Designing an antibody Fv against ribosomal protein eL14

The target is large ribosomal subunit protein eL14 from Methanococcus maripaludis.

Target sequence: MAAIEVGRVCIKTLGREAGNTCVIVEVLDKNFVVIDGSVKRRRCNLKHVEPTDKKVDLEKAASTEEVKLALDAAGLL

Starting Fv, numbered sequentially along each chain: VH: QVQLVQSGAEVKKPGASVKVSCKASGYTFTTYYIHWVRQAPGQGLEWMGRINANSGATKYAPRLQDRVTMTRDTSTSTVYMELSSLRSEDTAVYYCARSTVYLTTLDYWGQGTTVTVSS VL: DVVMTQSPLSLPVTLGQPASISCKSSQSLQDDEGENRLNWFQQRPGQSPRRLIYEAPYRSSGVPDRFSGSGSGTDFTLKISRVEAEDVGVYYCMQHMYDPQTFGQGTRLEIK

Structure prediction before any mutation:
């Protein structure tokens, strides 16, 4: 199945931004990641995202602008 | 193997200042906060503040903000906590602890530094 | 400041028996996505504190599964299913929803 890693494209499943496309920009531990994209950059419980089979290339410490450009280039915005 | 190694014990007189160091290893220093927590003899834990190791930005507990200063040196992966105008009630063990900026949960702690303030 | 109130403050327990520690906050610790900003620390005699539980129920790496956290909002509980001799020490809850971060008074666990 899809690995939990930097660049993994996910769908937020909970909260005000549920249904929005995001990408993992940092793995904090086995329970929490940092997401960005069509969501505000924030820590997120892994239970509140659904990983997809899509991945974008991101450098460590990618800015929100870089994340959005990568998602747009992949046709996901 | 994350480690936080603190400087040695200090004995100070009232009115003096103390500066405690906390040297980090085993992780990327600049992506974490370092917090300071103290414990007076026989008492509980008091959060003093935190510093962003990357930016140097600080947040201090309001009770201490007039007397505490935190700084860091990224070239040595070291954080410093300085407490001025010392009083006898500042006698405590001082701990550093780290967290990510996103989860301020204090996952690793230093060994503690005893500061004794006596006349 | 958010006040954290622990009970009991002293907890003598027979080896092999369960223990339960309560922590109550003066304000809700639940964020806008339902996560509770509450941690538990263990301080063994003569040692630095050690994070046991974070964000209410999540065990830190290397913490035995006999330790469990629960609760939400203002009421939280740490449970030890079967107390062992190495569990002697003081247990602190800590909130990190609001600055300054604040700790409970501590609960001293002793073997009777």
């Amino acid at each position: 199945m899809a690995a939990i890693e930097v660049g993994r494209v996910c769908i937020k499943t909970l909260g005000r931004e549920a249904g929005n496309t995001c990408v993992i920009v940092e793995v904090l531990d086995k329970n929490f990641v940092v997401i960005d994209g069509s969501v505000k950059r924030r820590r997120c419980n892994l239970k509140h995202v659904e990983p997809t089979d899509k991945k974008v290339d991101l450098e460590k410490a990618a800015s929100t602008e870089e994340v959005k450009l990568a998602l747009d280039a992949a046709g996901l915005l | 193997q994350v480690q936080l190694v603190q400087s040695g014990a200090e004995v100070k007189k009232p009115g003096a200042s103390v500066k405690v160091s906390c040297k980090a290893s085993g992780y990327t220093f600049t992506t974490y906060y370092i917090h300071w927590v103290r414990q007076a003899p026989g008492q509980g834990l008091e959060w003093m503040g935190r510093i962003n190791a990357n930016s140097g930005a600080t947040k201090y507990a309001p009770r201490l903000q007039d007397r505490v200063t935190m700084t860091r040196d990224t070239s040595t992966s070291t954080v410093y906590m300085e407490l001025s105008s010392l009083r006898s009630e500042d006698t405590a063990v001082y701990y550093c602890a780290r967290s990510t900026v996103y989860l301020t949960t204090l996952d690793y702690w230093g060994q503690g530094t005893t500061v004794t303030v006596s006349s | 400041d958010v006040v954290m109130t622990q009970s009991p403050l002293s907890l003598p327990v027979t080896l092999g028996q369960p223990a339960s520690i309560s922590c109550k906050s003066s304000q809700s610790l639940q964020d806008d996505e339902g996560e509770n900003r509450l941690n538990w620390f263990q301080q063994r005699p003569g040692q630095s504190p050690r994070r046991l539980i974070y964000e209410a129920p999540y065990r830190s790496s290397g913490v035995p599964d006999r330790f469990s956290g629960s609760g939400s909002g203002t009421d939280f509980t740490l449970k030890i299913s079967r107390v062992e001799a190495e569990d002697v020490g003081v247990y602190y809850c800590m909130q990190h929803m609001y600055d300054p971060q604040t700790f409970g008074q501590g609960t001293r666990l002793e073997i009777k």

The structures and binding effects described here, however plausible, are computed rather than measured.

1. The first design tries heavy-chain Y102K, and predicted binding drops sharply from that of the starting Fv, which remains the reference. Tyr102, in CDR-H3, rests against target Leu28, Val34 and Arg43. With lysine there, the complex cannot be modelled reliably. The likely cost is twofold: a broad ring no longer covers the nonpolar patch, and a positive charge arrives beside an arginine.

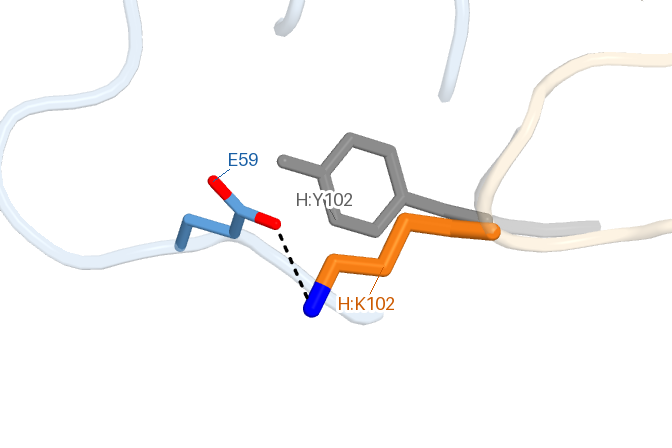
Heavy-chain Y102K near target Glu59, with the old binder overlaid on the new pose, the old side chain in gray, the new in orange and the target in blue. Throughout, dashed lines are the polar contacts of just the one model drawn; some don't hold up in repeat predictions, and the text doesn't count them.

2. Swapping in light-chain E35T/Y54D/Y58G is expected to leave a far weaker binder. In the reference, Glu35 of CDR-L1, framework Tyr54 and Tyr58 of CDR-L2 all lie against target Phe32. Glu35 and Tyr58 also hydrogen-bond to target Asn45, and Tyr54 to target Asp29 and Asn31. The design has no dependable pose, perhaps because smaller side chains leave Phe32 uncovered. No single change can be blamed, and none is kept.

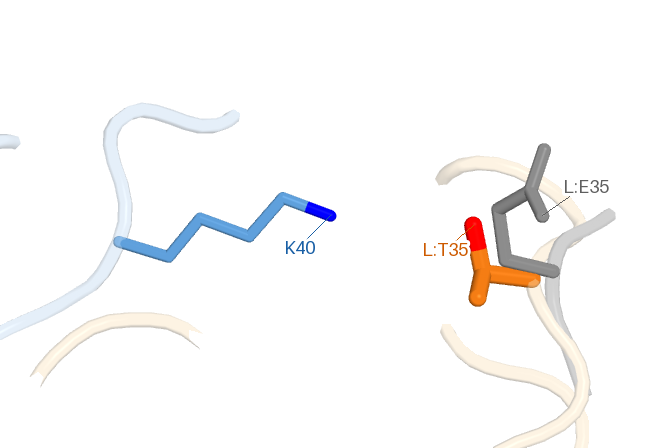
Light-chain E35T near target Lys40, with the old binder overlaid on the new pose.

3. Light-chain R37Y looks like an even trade in the model. Arg37, in CDR-L1, presses against target Arg43, bringing two positive charges together. Tyrosine keeps the contact and adds a hydrogen bond, but light-chain Asp31 loses its salt bridge to Arg43. Gain and loss may cancel, and the reference stands.

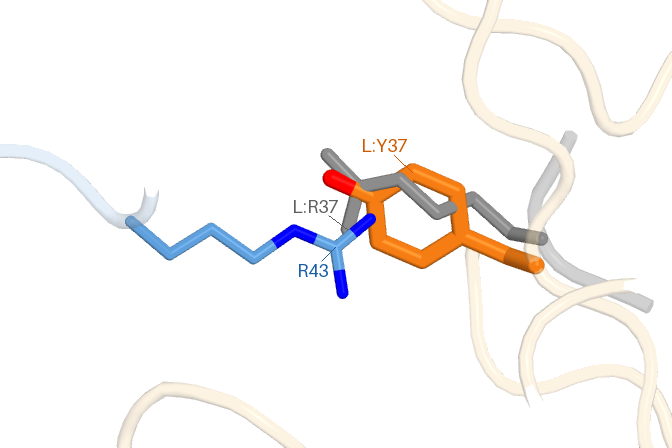
Light-chain R37Y beside target Arg43.

4. For heavy-chain N54D with light-chain E35D/Y98H, the verdict is that predicted binding improves. Heavy-chain position 54 (CDR-H2) and light-chain position 98 (CDR-L3) make no consistent contact before or after. The shorter Asp35 keeps its charge, its contact with target Phe32 and its hydrogen bond to target Asn45, while light-chain Tyr58 gains a hydrogen bond to target Lys47. Although only position 35 touches the target, its contribution is not isolated. All three changes enter the reference.

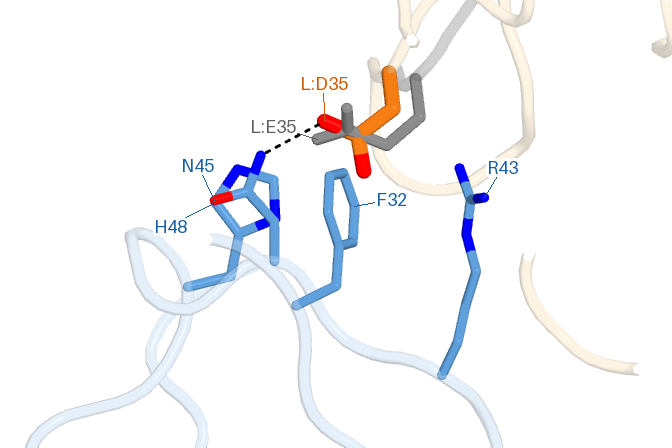
Light-chain E35D with target Phe32, Arg43, Asn45 and His48.

5. The model classes light-chain D35Y as affinity-lowering. Where aspartate meets only target Phe32 and Asn45, tyrosine also reaches Arg42, Arg43, Cys44 and His48, hydrogen-bonding to His48 and the Asn45 backbone. Neighbors shift too: light-chain Asp32 and Glu33 gain salt bridges to target Arg16, but heavy-chain Tyr102 leaves Arg43 and the bond to target Lys47 disappears. Broader contact apparently fails to repay the lost charge or the rearrangement, so Asp35 stays.

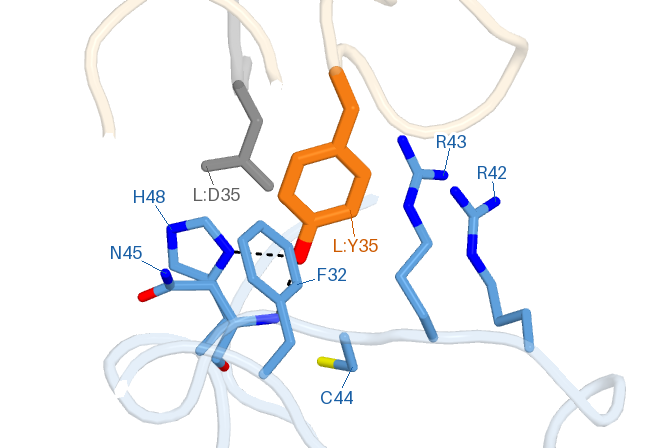
Light-chain D35Y with target Phe32, Arg42, Arg43, Cys44, Asn45 and His48.

6. With heavy-chain T100Q, modelled binding rises. Threonine at this CDR-H3 position simply leans on target Leu28. Glutamine preserves that contact and adds a hydrogen bond to the Leu28 backbone. Its longer reach probably explains the gain, bringing an amide to a main-chain partner that threonine does not engage. This design becomes the reference.

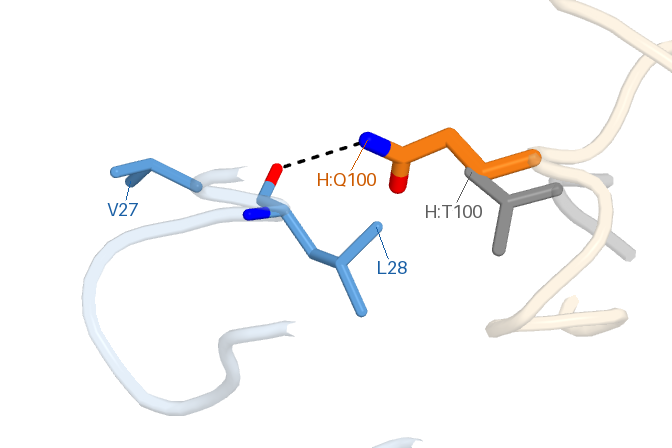
Heavy-chain T100Q beside target Val27 and Leu28.

7. Introducing light-chain R37Y into this reference is predicted to give a slightly stronger binder. Arg37 now lies near the like charges of both target Arg42 and Arg43. Tyrosine again lies against Arg43 and hydrogen-bonds to it, and light-chain Asp31 again loses that partner, but this time it pairs with Arg42 instead. The replacement salt bridge may explain why a change that is neutral in design 3 helps a little here. Tyr37 is carried forward.

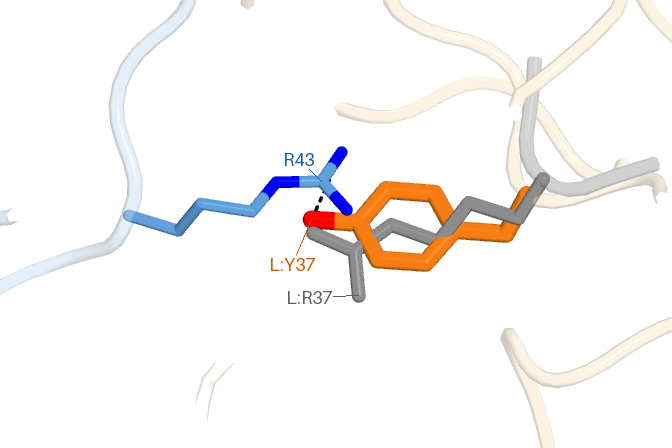
Light-chain R37Y with target Arg43.

8. Light-chain E33Y/Y54D/E55W looks like a large step backward in the prediction. In CDR-L1, Tyr33 touches target Leu14 and Arg42 but forfeits glutamate's salt bridges to target Lys12 and Arg42. Asp54 gives up tyrosine's hydrogen bonds and packing, and sets a negative charge beside target Asp29. In CDR-L2, Trp55 still meets target Phe32 but cannot form a salt bridge with target Arg43. Heavy-chain Gln100 also loses its bond to the target backbone. Poorer charge matching is a plausible common cause, and all three changes are dropped.

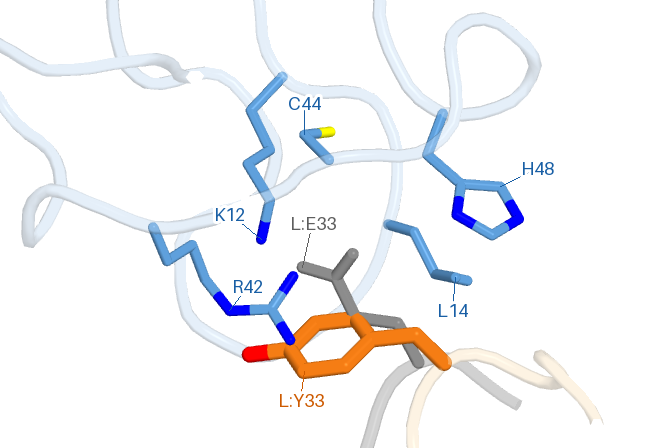
Light-chain E33Y with target Lys12, Leu14, Arg42, Cys44 and His48.

9. The result for light-chain D31Q/E33M/Y37W is that computed binding deteriorates. Gln31 only grazes target Arg42, and Met33 only brushes target Leu14 and Gly15, so the salt bridges of both acids are gone. Trp37 stays against target Arg43 without tyrosine's hydrogen bond. This basic surface seems to prefer charged and polar partners, although the three effects cannot be separated. The reference is unchanged.

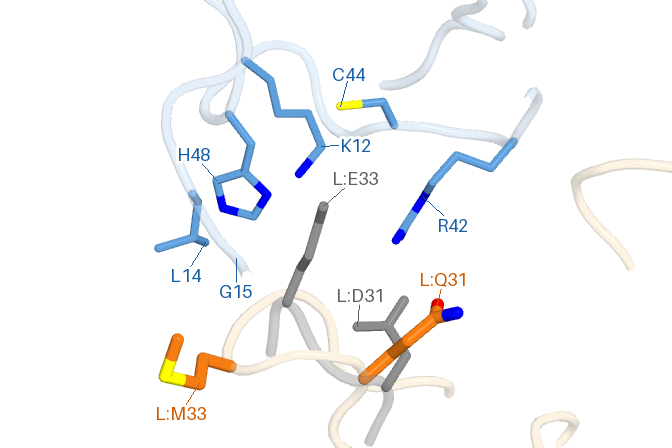
Light-chain D31Q/E33M with target Lys12, Leu14, Gly15, Arg42, Cys44 and His48.

10. Light-chain D35N is predicted to lower affinity. Asparagine is nearly the same size as aspartate but uncharged. It loses the hydrogen bond to target Asn45 and makes only glancing contacts, while heavy-chain Tyr102 and Leu103 draw away from target Arg42 and Phe32, respectively. So close a substitution suggests that the charge itself matters, and Asp35 is retained.

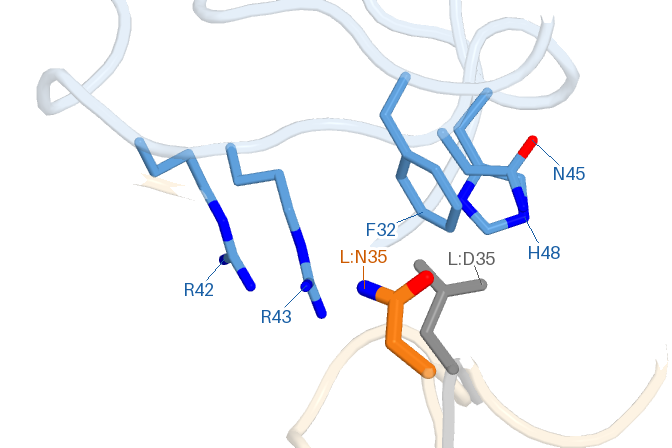
Light-chain D35N with target Phe32, Arg42, Arg43, Asn45 and His48.

11. When light-chain D35K is tried, modelled binding falls steeply. A long, positive side chain replaces the acid that bonds to target Asn45, and no trustworthy pose emerges from which to read contacts. Repulsion from nearby target Arg42 and Arg43 would explain why reversing the charge costs more than removing it. The change is discarded.

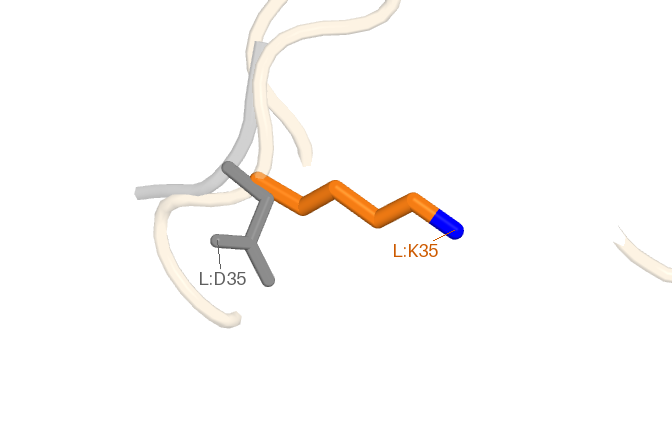
Light-chain D35K, with the old binder overlaid on the new pose and no target residue near enough to draw.

12. Substituting light-chain D35T is expected to leave a weaker binder. Threonine touches target Phe32 but misses aspartate's hydrogen bond to target Asn45, and heavy-chain Leu103 loses its own contact with Phe32. Being small and polar appears insufficient here: tyrosine, asparagine, lysine and threonine all lack the negative charge, and all fall short. The reference keeps Asp35.

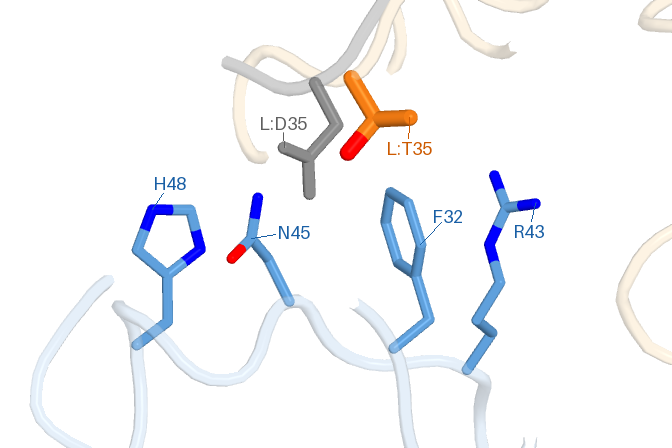
Light-chain D35T with target Phe32, Arg43, Asn45 and His48.

13. Light-chain D31G looks like a setback in the model. Removing the side chain ends its salt bridge to target Arg42, and the effect spreads along CDR-L1: Asp32 loses its bridge to that arginine, and Glu33 no longer rests against it. A new bridge from light-chain Asp35 to target Arg43 does not appear to compensate. Glycine may also loosen the loop that presents these acids. Asp31 stays.

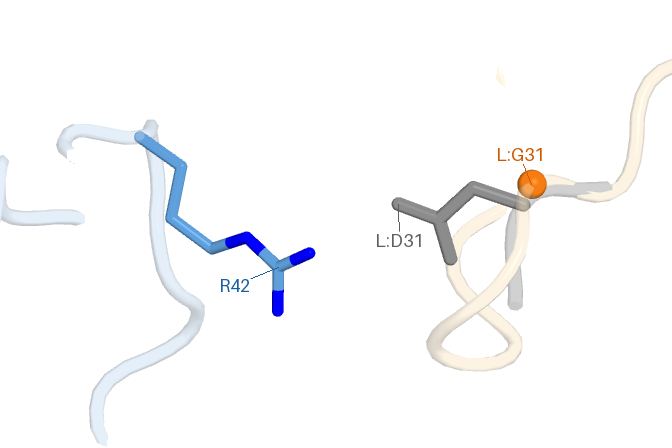
Light-chain D31G beside target Arg42.

14. For light-chain E55W alone, the finding is that predicted binding weakens. Glu55 touches target Phe32 and forms a salt bridge with target Arg43, whereas tryptophan contacts both without offering a charge. Light-chain Asp31 and Asp35 take up bridges to Arg43, but light-chain Tyr37 loses its packing there. The indole may crowd a site better served by glutamate, and the change is not kept.

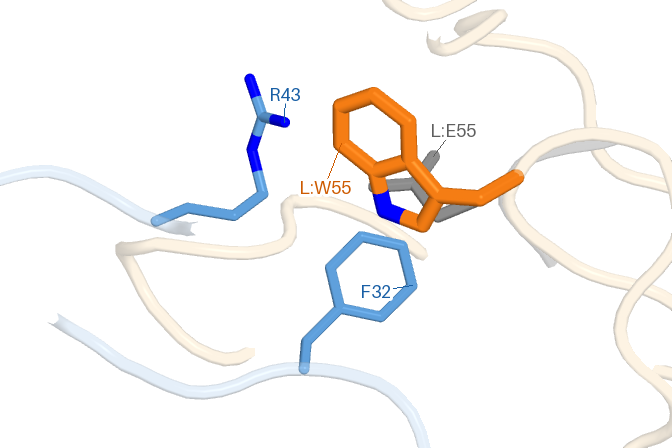
Light-chain E55W with target Phe32 and Arg43.

15. The model classes light-chain E33D as affinity-preserving. Aspartate retains the salt bridges to target Lys12 and Arg42, though not glutamate's packing against Arg42 or its hydrogen bond to target His48. Light-chain Asp32 meanwhile gains a hydrogen bond to the backbone of target Arg16. Charge seems to matter more than length at position 33, and the reference stands.

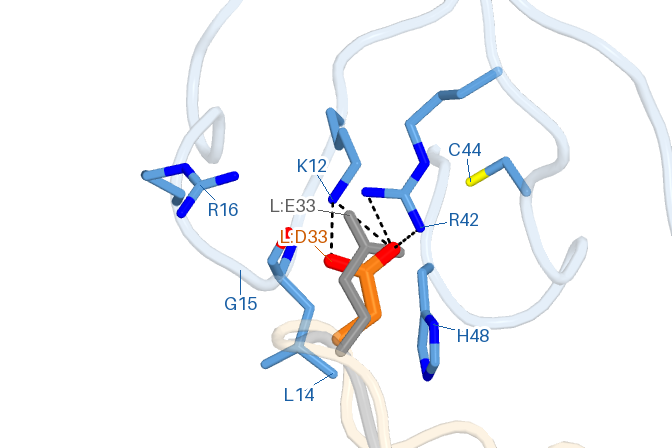
Light-chain E33D with target Lys12, Arg16, Arg42, His48 and their neighbors.

The best overall is design 7, which carries heavy-chain N54D/T100Q and light-chain E35D/R37Y/Y98H. Its interface is confidently modelled, and it is predicted to bind far better than the starting Fv.

Final sequence: VH: QVQLVQSGAEVKKPGASVKVSCKASGYTFTTYYIHWVRQAPGQGLEWMGRINADSGATKYAPRLQDRVTMTRDTSTSTVYMELSSLRSEDTAVYYCARSQVYLTTLDYWGQGTTVTVSS VL: DVVMTQSPLSLPVTLGQPASISCKSSQSLQDDEGDNYLNWFQQRPGQSPRRLIYEAPYRSSGVPDRFSGSGSGTDFTLKISRVEAEDVGVYYCMQHMHDPQTFGQGTRLEIK

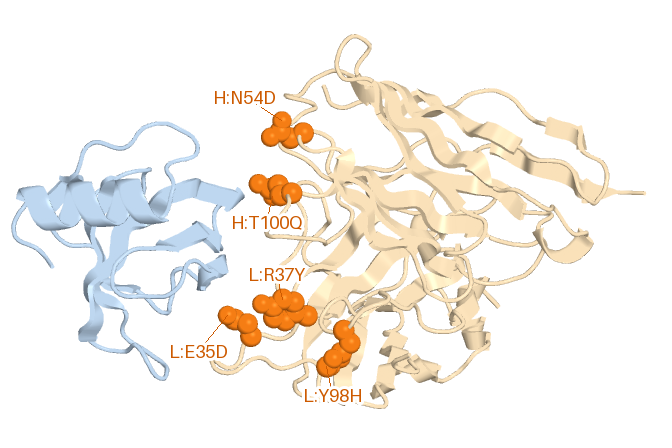
The final complex, with the target in pale blue, the binder in pale orange and side chains that differ from the start as orange spheres.

Against this target, the predictions favor an acidic CDR-L1. Light-chain Asp31 and Asp32 pair with target Arg42, either acid at position 33 bridges target Lys12 and Arg42, and Asp35 hydrogen-bonds to target Asn45. Target Arg43 is best met by light-chain Glu55 and, by a slight, context-dependent margin, Tyr37. Around target Leu28 and Phe32, the favored design uses aromatic and nonpolar side chains (heavy-chain Tyr102 and Leu103, light-chain Tyr54 and Tyr58), with heavy-chain Gln100 adding a bond to the target backbone. The predictions disfavor lysine at heavy-chain 102 or light-chain 35, combined changes that strip the tyrosines from around Phe32, and trading the light-chain acids for neutral residues, even large ones that touch more of the target.